# Mutating an antibody against a Bacillaceae helix-turn-helix protein

The starting design was an antibody Fv, a pair of heavy and light variable domains, set against the helices of a helix-turn-helix protein from Bacillaceae. None of these binders was made or assayed, so every structure and binding effect is a prediction.

Target sequence: MEEKLVFKKSFGKCLRQKRTESKLTLQQLGLKADLDDNYIGKIERGQKIPSVYIFTKLSESLDLNLQYFLHEVKEEMESELSSKKWQRLH

Starting design: VH: QVQLVQSGAEVKKPGSSVKVSCKASGGTFRYLYLSWVRQAPGQGLEYLGEVFPSNGSTNYNKKFKGRVTITADKSTSTAYMELSSLRSEDTAVYYCARILFYGGPAAKKGDYWGQGTMVTVSS VL: DVVMTQSPLSLPVTLGQPASISCRSSQSVQYSKGDTFLNWFQQRPGQSPRRLIYKASNRVSGVPDRFSGSGSGTDFTLKISRVEAEDVGVYYCMQGLQTPPTFGQGTKLEIK

This is the structural model for those sequences.
């Protein structure tokens, strides 16, 4: 359960980085991916995990390599767990 | 902050094996990707491989295939690198490190490196 | 393996002057514009290496802004705008795109 919370936060951080590197607003990404920009915002804030289907749509719109992206998420999770002991933060 | 502390210097004969330890503290060990990198005297850096302690999965540089074994012991928060069939050209400082290769948001905080372990192979 | 070639291998620099180190890869280390797996490391005398730059141009926290990285595809540069005595050491580029990760042969920076 708590690992899932860290995954959601880490996934969202990585997605936000990719979107901002592409110079897209949430609205612009939503239009490009045919997705609700409020939903994308919830993903970025760590409130939602996208389905595989939704993730593929985001990946096409952001030109992501899924393997590299998921490795980035794993690295971010490691950083979250190792730097501040996640129990103390939350 | 994660701290990585390695075992002491070793002197070995050709044909033998060496096992270097790397004890991690200050983080959640099972989620630390731990890599091993070596540096021969006056030479550059060379990646050996890595381990993910949670499930023990490894990646190895094919140059060392069959000679290097990297393991992790979650109960002691310690990773190990064993290099067998030692040759004089294996004389090097061996580093354990947590290195981020994919450059997500966490890469901004940098890496963690052990202090290095000198392994000397001489007859 | 991806071969990383640095130039120069020895770099004597006068204090306060700029320095520039080139790194060329044998194949692209860039998947997309946002995925450039080129890193720069510094190894001061007697110390473990430390990362300065990730994704070609992003400074690690605590790295002085006199260090900057640039480049794309196969050609990359590390610049130091004004060399200080503490910058003495060996600098390595590294690619993280292809397994195994590989390093350049190093550039030894010294004060002349």

Numbering runs sequentially along each chain and follows no antibody scheme. Binder residues are marked heavy or light, and the rest belong to the target.

The heavy chain's third binding loop, CDR-H3, lay at the centre. Heavy Y102 rested against Y68, H71, E72 and E75, heavy L100 against E75, and heavy P105 against K13, C14 and Q17. The loop's backbone hydrogen-bonded to E75 and E76, and heavy R98 formed a salt bridge with E78. On one side, CDR-H1 reached E3, K74, L81 and S82. On the other, light Y31, F37 and L97 gathered around Y68, while light D35 paired with K18 and light K55 with E21 and E72.

1. With K to Q at heavy position 109, the binder's predicted hold on the target was about the same. The lysine, in CDR-H3, had only grazed S79, and the neutral glutamine made no lasting contact. Elsewhere, heavy F52 met E78 and heavy P105 met E76, while heavy R98 lost its salt bridge to E78. The lysine's charge seemed to matter little, and the mutation was not kept.

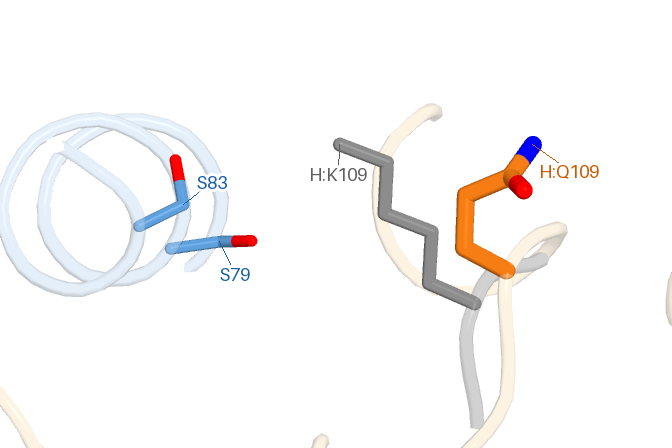
K to Q at heavy position 109, with the old side chain in gray, the new one in orange and target residues S79 and S83 in blue. The close-ups each come from a single predicted structure, whose polar contacts are dashed; the text goes by what most predictions agree on, which may be fewer bonds.

2. The mutant with T to I at heavy position 28 showed essentially unchanged binding in the prediction. This CDR-H1 threonine had hydrogen-bonded to the backbone of L81. Isoleucine has no hydroxyl to do that, and it leaned against L81 instead. Exchanging a polar contact for a nonpolar one appeared to be an even trade, so the starting design stayed.

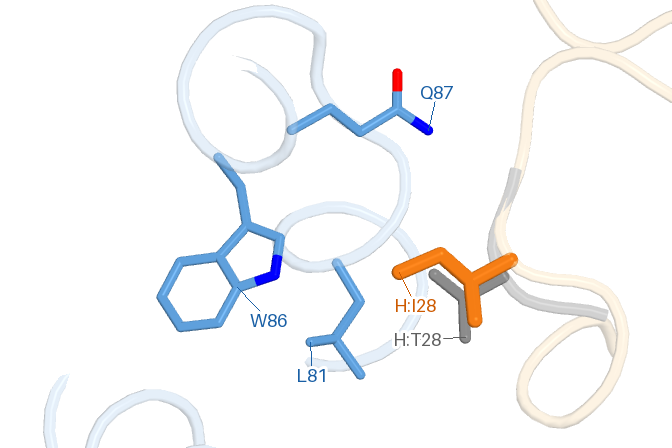
T to I at heavy position 28, with target residues L81, W86 and Q87.

3. Computed binding held level with L to G at heavy position 32. The leucine, also in CDR-H1, had sat against S82, whereas glycine, which has no side chain, only brushed E75 and E78. The surrounding contacts shifted: heavy T28 gained hydrogen bonds to E78, and heavy Y31 reached M77. Meanwhile heavy Y33 left K74, heavy R98 lost its salt bridge, and the backbone of heavy F101 lost its bond to E75. Gains and losses may have cancelled, and the leucine was retained.

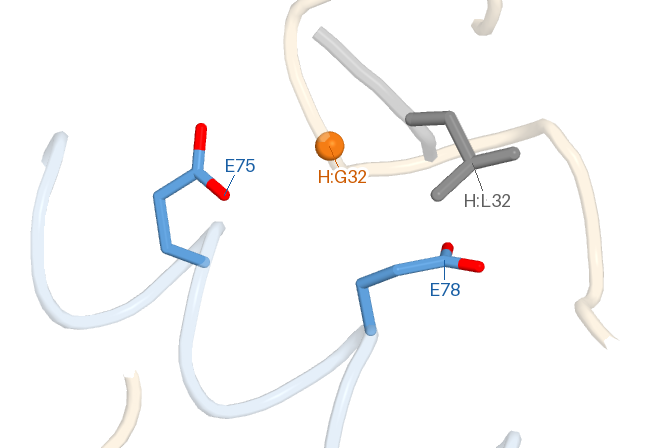
L to G at heavy position 32, with the old binder laid onto the new pose and target residues E75 and E78.

4. With G to A at light position 96, the binder was predicted to hold the target more firmly. Neither residue at this CDR-L3 position kept up any contact with the target, and the only addition was heavy P105 settling against E76. That contact had also appeared in mutant 1 without a net benefit, so the contacts did not really explain the gain. Alanine allows fewer backbone shapes than glycine and may have steadied the loop. This mutant became the best design so far.

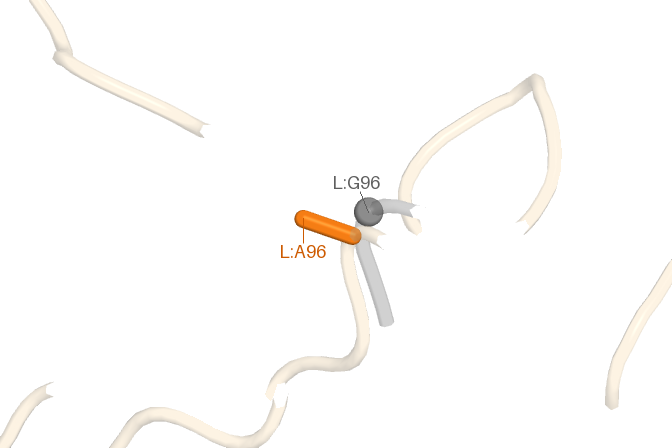
G to A at light position 96, with no target residue close enough to be drawn.

5. For G to V at heavy position 26, predicted affinity came out about level with the best design so far. Neither glycine nor valine engaged the target from this spot at the start of CDR-H1. Nearby, heavy T28 picked up a hydrogen bond to the backbone of K84, with no evident benefit. The added bulk apparently had nothing to rest on, and it was not carried forward.

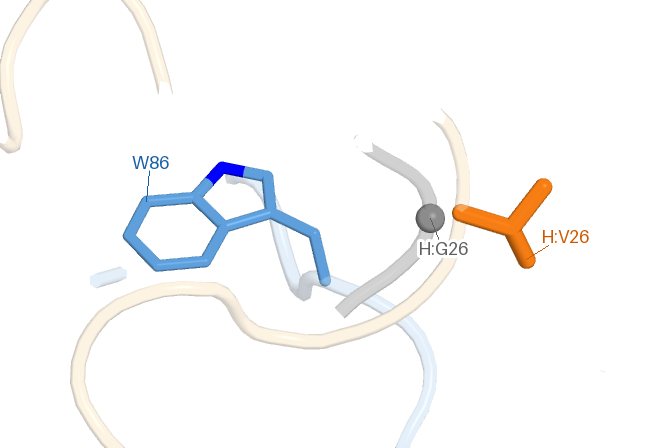
G to V at heavy position 26, with target residue W86.

6. The binder was changed by Y to R at heavy position 31, and modelled binding suffered. The tyrosine had lain against L81. Arginine kept that contact, added E78 and formed a salt bridge with E3. Its CDR-H1 neighbours, however, let go of S82: heavy T28 lost both its packing and its backbone hydrogen bond there, and heavy L32 moved over to E78. The loop's fit against S82 may have been worth more than the new charge pair. The tyrosine stayed.

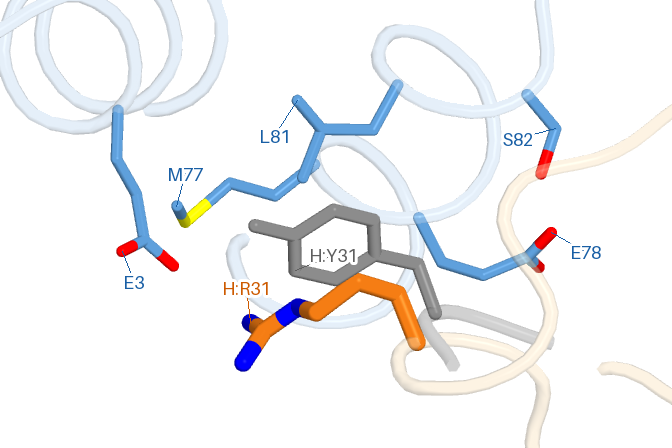
Y to R at heavy position 31, with target residues E3, M77, E78, L81 and S82.

7. With A to H at heavy position 106, the predicted hold loosened. The alanine in CDR-H3 had touched E76 and hydrogen-bonded to it through its backbone. Histidine preserved both interactions, made a further hydrogen bond to E76 and reached S79, while heavy T28 bonded to the backbone of K84. These added contacts did not account for the decline. Fitting a larger, polar ring here may have cost something in strain or lost hydration, and the mutation was dropped.

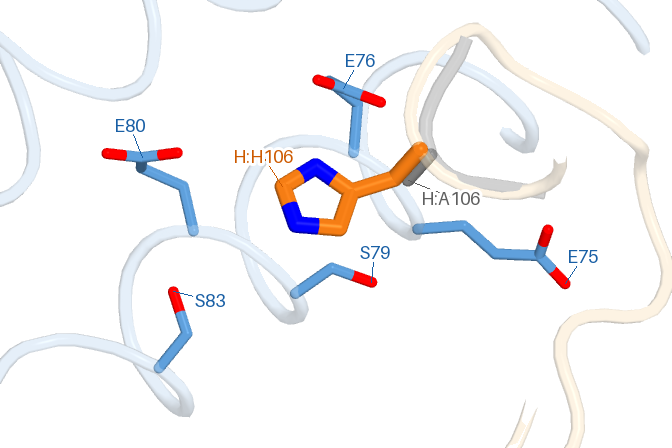
A to H at heavy position 106, with target residues E75, E76, S79, E80 and S83.

8. The mutant with G to V at light position 34 showed improved predicted binding. In CDR-L1, the glycine had barely reached E21. Valine lay against K18, E21 and S22, and its backbone hydrogen-bonded to K18. Lysine and glutamate have hydrocarbon stems beneath their charged tips, and a compact nonpolar side chain can nestle against these. Valine probably filled unused space, with no contact lost elsewhere. It joined light A96 in the best design so far.

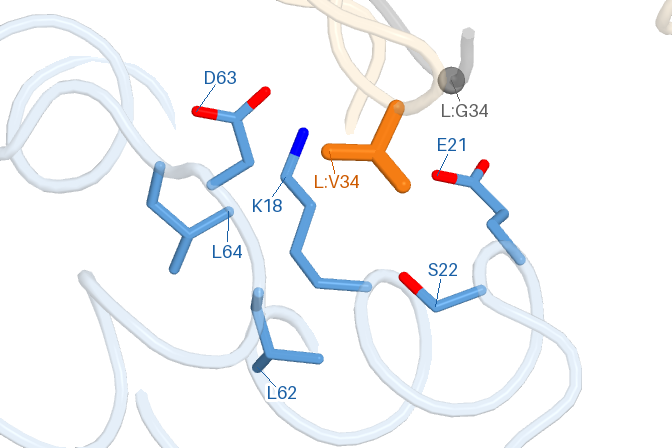
G to V at light position 34, with target residues K18, E21, S22, L62, D63 and L64.

9. Predicted binding worsened sharply with R to W at heavy position 98. At the base of CDR-H3, the salt bridge to E78 gave way to a bulky ring lying against E78 and S79. Heavy K109 gained a hydrogen bond to S79, and heavy P105 came away from E76. Mutants 1 and 3 had lost the same salt bridge without a net penalty, so its absence was unlikely to be the whole cause. Tryptophan may have distorted the way the loop sat. The arginine was retained.

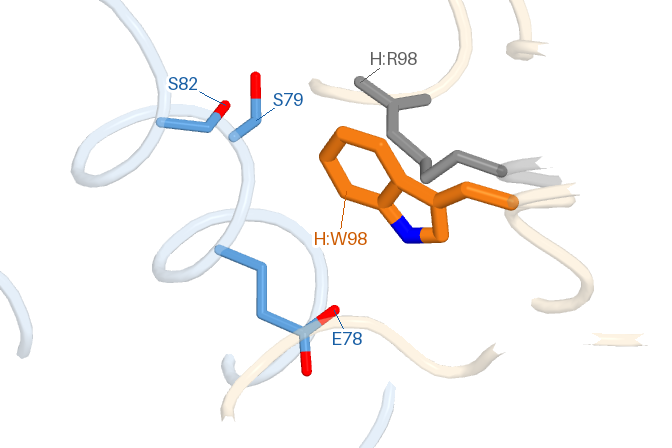
R to W at heavy position 98, with target residues E78, S79 and S82.

10. With Y to N at heavy position 102, the modelled binder held the target less firmly. The tyrosine had spanned Y68, H71, E72 and E75 along one face of a helix. Asparagine kept the backbone hydrogen bond to E75 and still touched H71, E72 and E75, but it no longer reached Y68. A small amide probably covered this central surface less well than a broad aromatic ring, and the mutation was set aside.

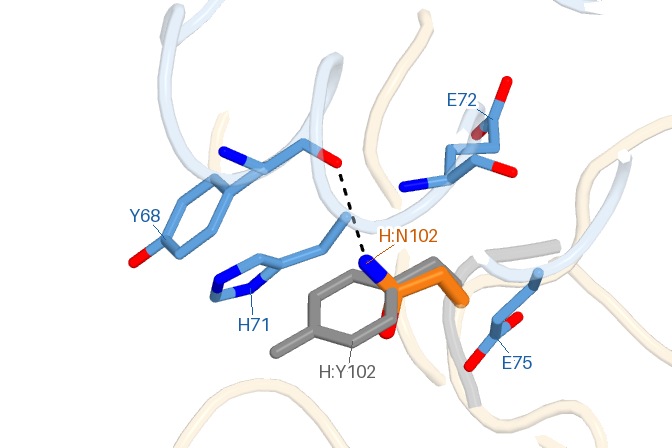
Y to N at heavy position 102, with target residues Y68, H71, E72 and E75.

11. For Y to N at heavy position 33, predicted affinity went up. This CDR-H1 tyrosine had started out beside K74, but in the best design so far it rested on E78. Asparagine replaced that packing with a hydrogen bond to E78, and the salt bridge from heavy R98 disappeared. A short hydrogen-bond donor seemed to suit the carboxylate better than a ring pressed against it. The mutation was carried forward with light A96 and light V34.

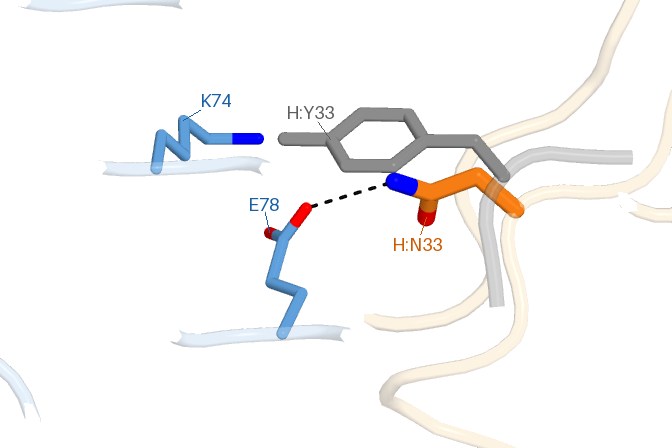
Y to N at heavy position 33, with target residues K74 and E78.

12. The binder was changed by I to R at heavy position 99, and weaker computed binding followed. The CDR-H3 isoleucine had only skimmed E75, whereas arginine formed a salt bridge with E78. CDR-H1 rearranged as well: heavy R30 paired with E3, heavy T28 met L81 and heavy Y31 met M77, but the latter two lost their contacts with S82. As in mutant 6, new salt bridging came with a retreat from S82, which may have outweighed it. The isoleucine stayed.

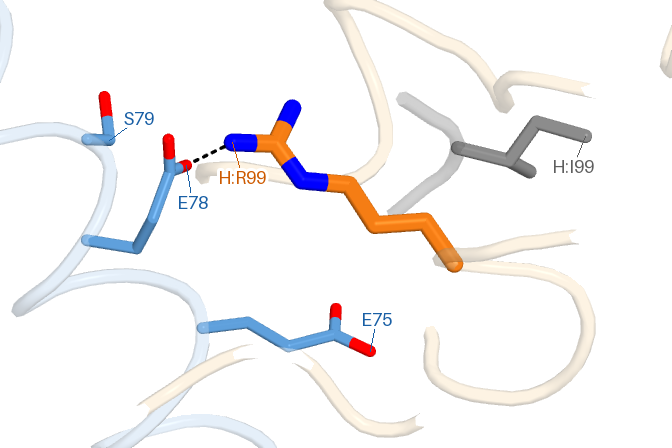
I to R at heavy position 99, with target residues E75, E78 and S79.

13. With L to H at heavy position 100, the predicted grip slackened. Leucine had fitted against E75, while histidine made only glancing contact with E75 and S79. Light Y31 gained a hydrogen bond to N65, but heavy P105 slipped off E76 and light V34 off E21. The flat, polar ring was probably a poorer match than leucine for the stem of the glutamate, and it was not kept.

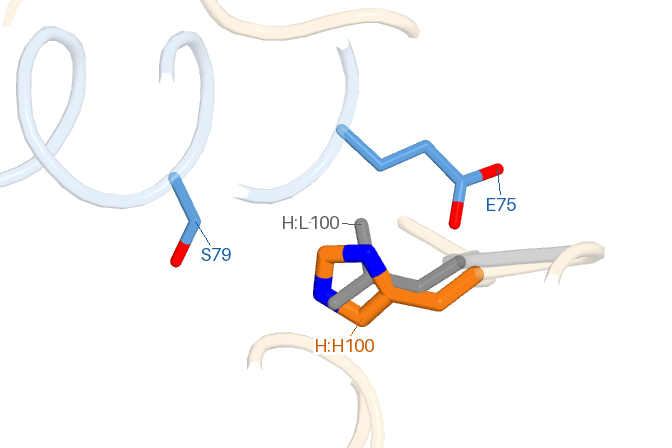
L to H at heavy position 100, with target residues E75 and S79.

14. The mutant with Y to N at heavy position 102, this time made in the design carrying heavy N33, showed reduced predicted binding. As in mutant 10, the contact with Y68 vanished while those with H71, E72 and E75 survived. Here the asparagine also hydrogen-bonded to E75 through its side chain, in addition to the backbone bond. Even that apparently could not make up for the ring, so the tyrosine remained.

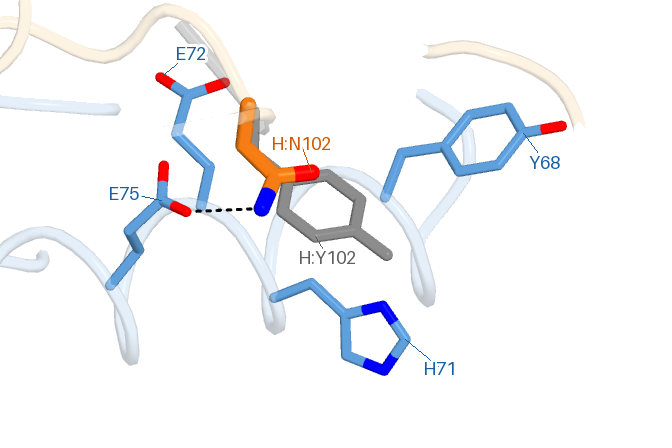
Y to N at heavy position 102, shown beside target residues Y68, H71, E72 and E75.

15. Modelled binding declined with P to Q at heavy position 105. The proline had bridged two stretches of helix, touching K13, C14 and Q17 on one and E76 on the other. Glutamine stayed against K13 and Q17 and hydrogen-bonded to Q17, but lost C14 and E76. Proline's compact ring probably both filled this space and stiffened CDR-H3, which a flexible side chain would do less well. The proline was kept.

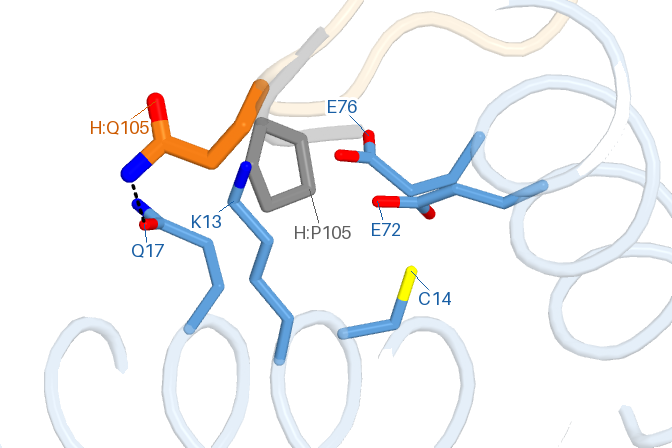
P to Q at heavy position 105, with target residues K13, C14, Q17, E72 and E76.

16. With F to Y at heavy position 101, the binder was expected to hold the target about as firmly as before. Both residues bonded to E75 through the backbone, and the added hydroxyl found no partner on the target. Next door, heavy Y102 lost its contact with Y68 at no apparent cost, which suggested that the value of that tyrosine went beyond reaching Y68. The best design so far stayed as it was.

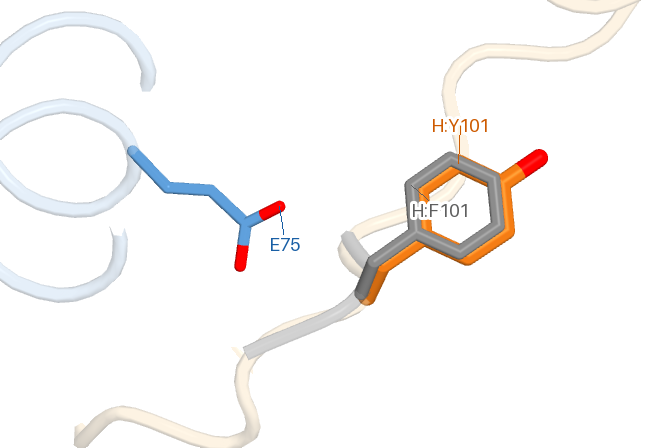
F to Y at heavy position 101, with target residue E75.

The best design overall combined G to A at light position 96, G to V at light position 34 and Y to N at heavy position 33. It was predicted to bind far better than the starting design, with moderate confidence in the modelled interface.

Final design: VH: QVQLVQSGAEVKKPGSSVKVSCKASGGTFRYLNLSWVRQAPGQGLEYLGEVFPSNGSTNYNKKFKGRVTITADKSTSTAYMELSSLRSEDTAVYYCARILFYGGPAAKKGDYWGQGTMVTVSS VL: DVVMTQSPLSLPVTLGQPASISCRSSQSVQYSKVDTFLNWFQQRPGQSPRRLIYKASNRVSGVPDRFSGSGSGTDFTLKISRVEAEDVGVYYCMQALQTPPTFGQGTKLEIK

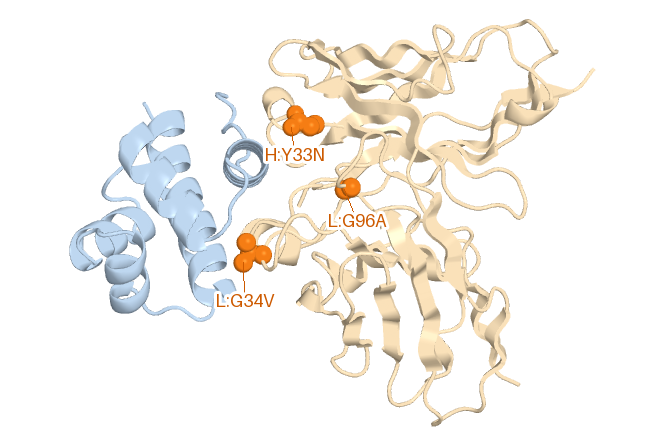
The whole final complex, with the target in pale blue, the binder in pale orange and the side chains that differ from the start as orange spheres.

Against this target, the predictions favored a closely fitted CDR-H3 whose backbone hydrogen-bonded to E75 and E76. Among the residues compared, they preferred a nonpolar leucine at heavy 100, an aromatic ring at heavy 102, a proline at heavy 105 and a small alanine at heavy 106. In CDR-H1 they favored a short hydrogen-bond donor at heavy 33 facing E78, with heavy T28, Y31 and L32 staying against S82.

On the light side, they favored a compact nonpolar side chain at position 34 against K18 and E21, and alanine over glycine at position 96, although it made no steady contact. Light Y31, F37 and L97 still surrounded Y68, and light D35 and K55 still paired with K18 and E21 respectively, but none of these was varied.

The changes to avoid were tryptophan at heavy 98, arginines at heavy 31 or 99 that came with lost contacts at S82, and polar replacements for the closely packed residues of CDR-H3. Although the site was rich in glutamates, an extra salt bridge or hydrogen bond was no guarantee of better predicted binding, and keeping the surrounding fit appeared to matter more.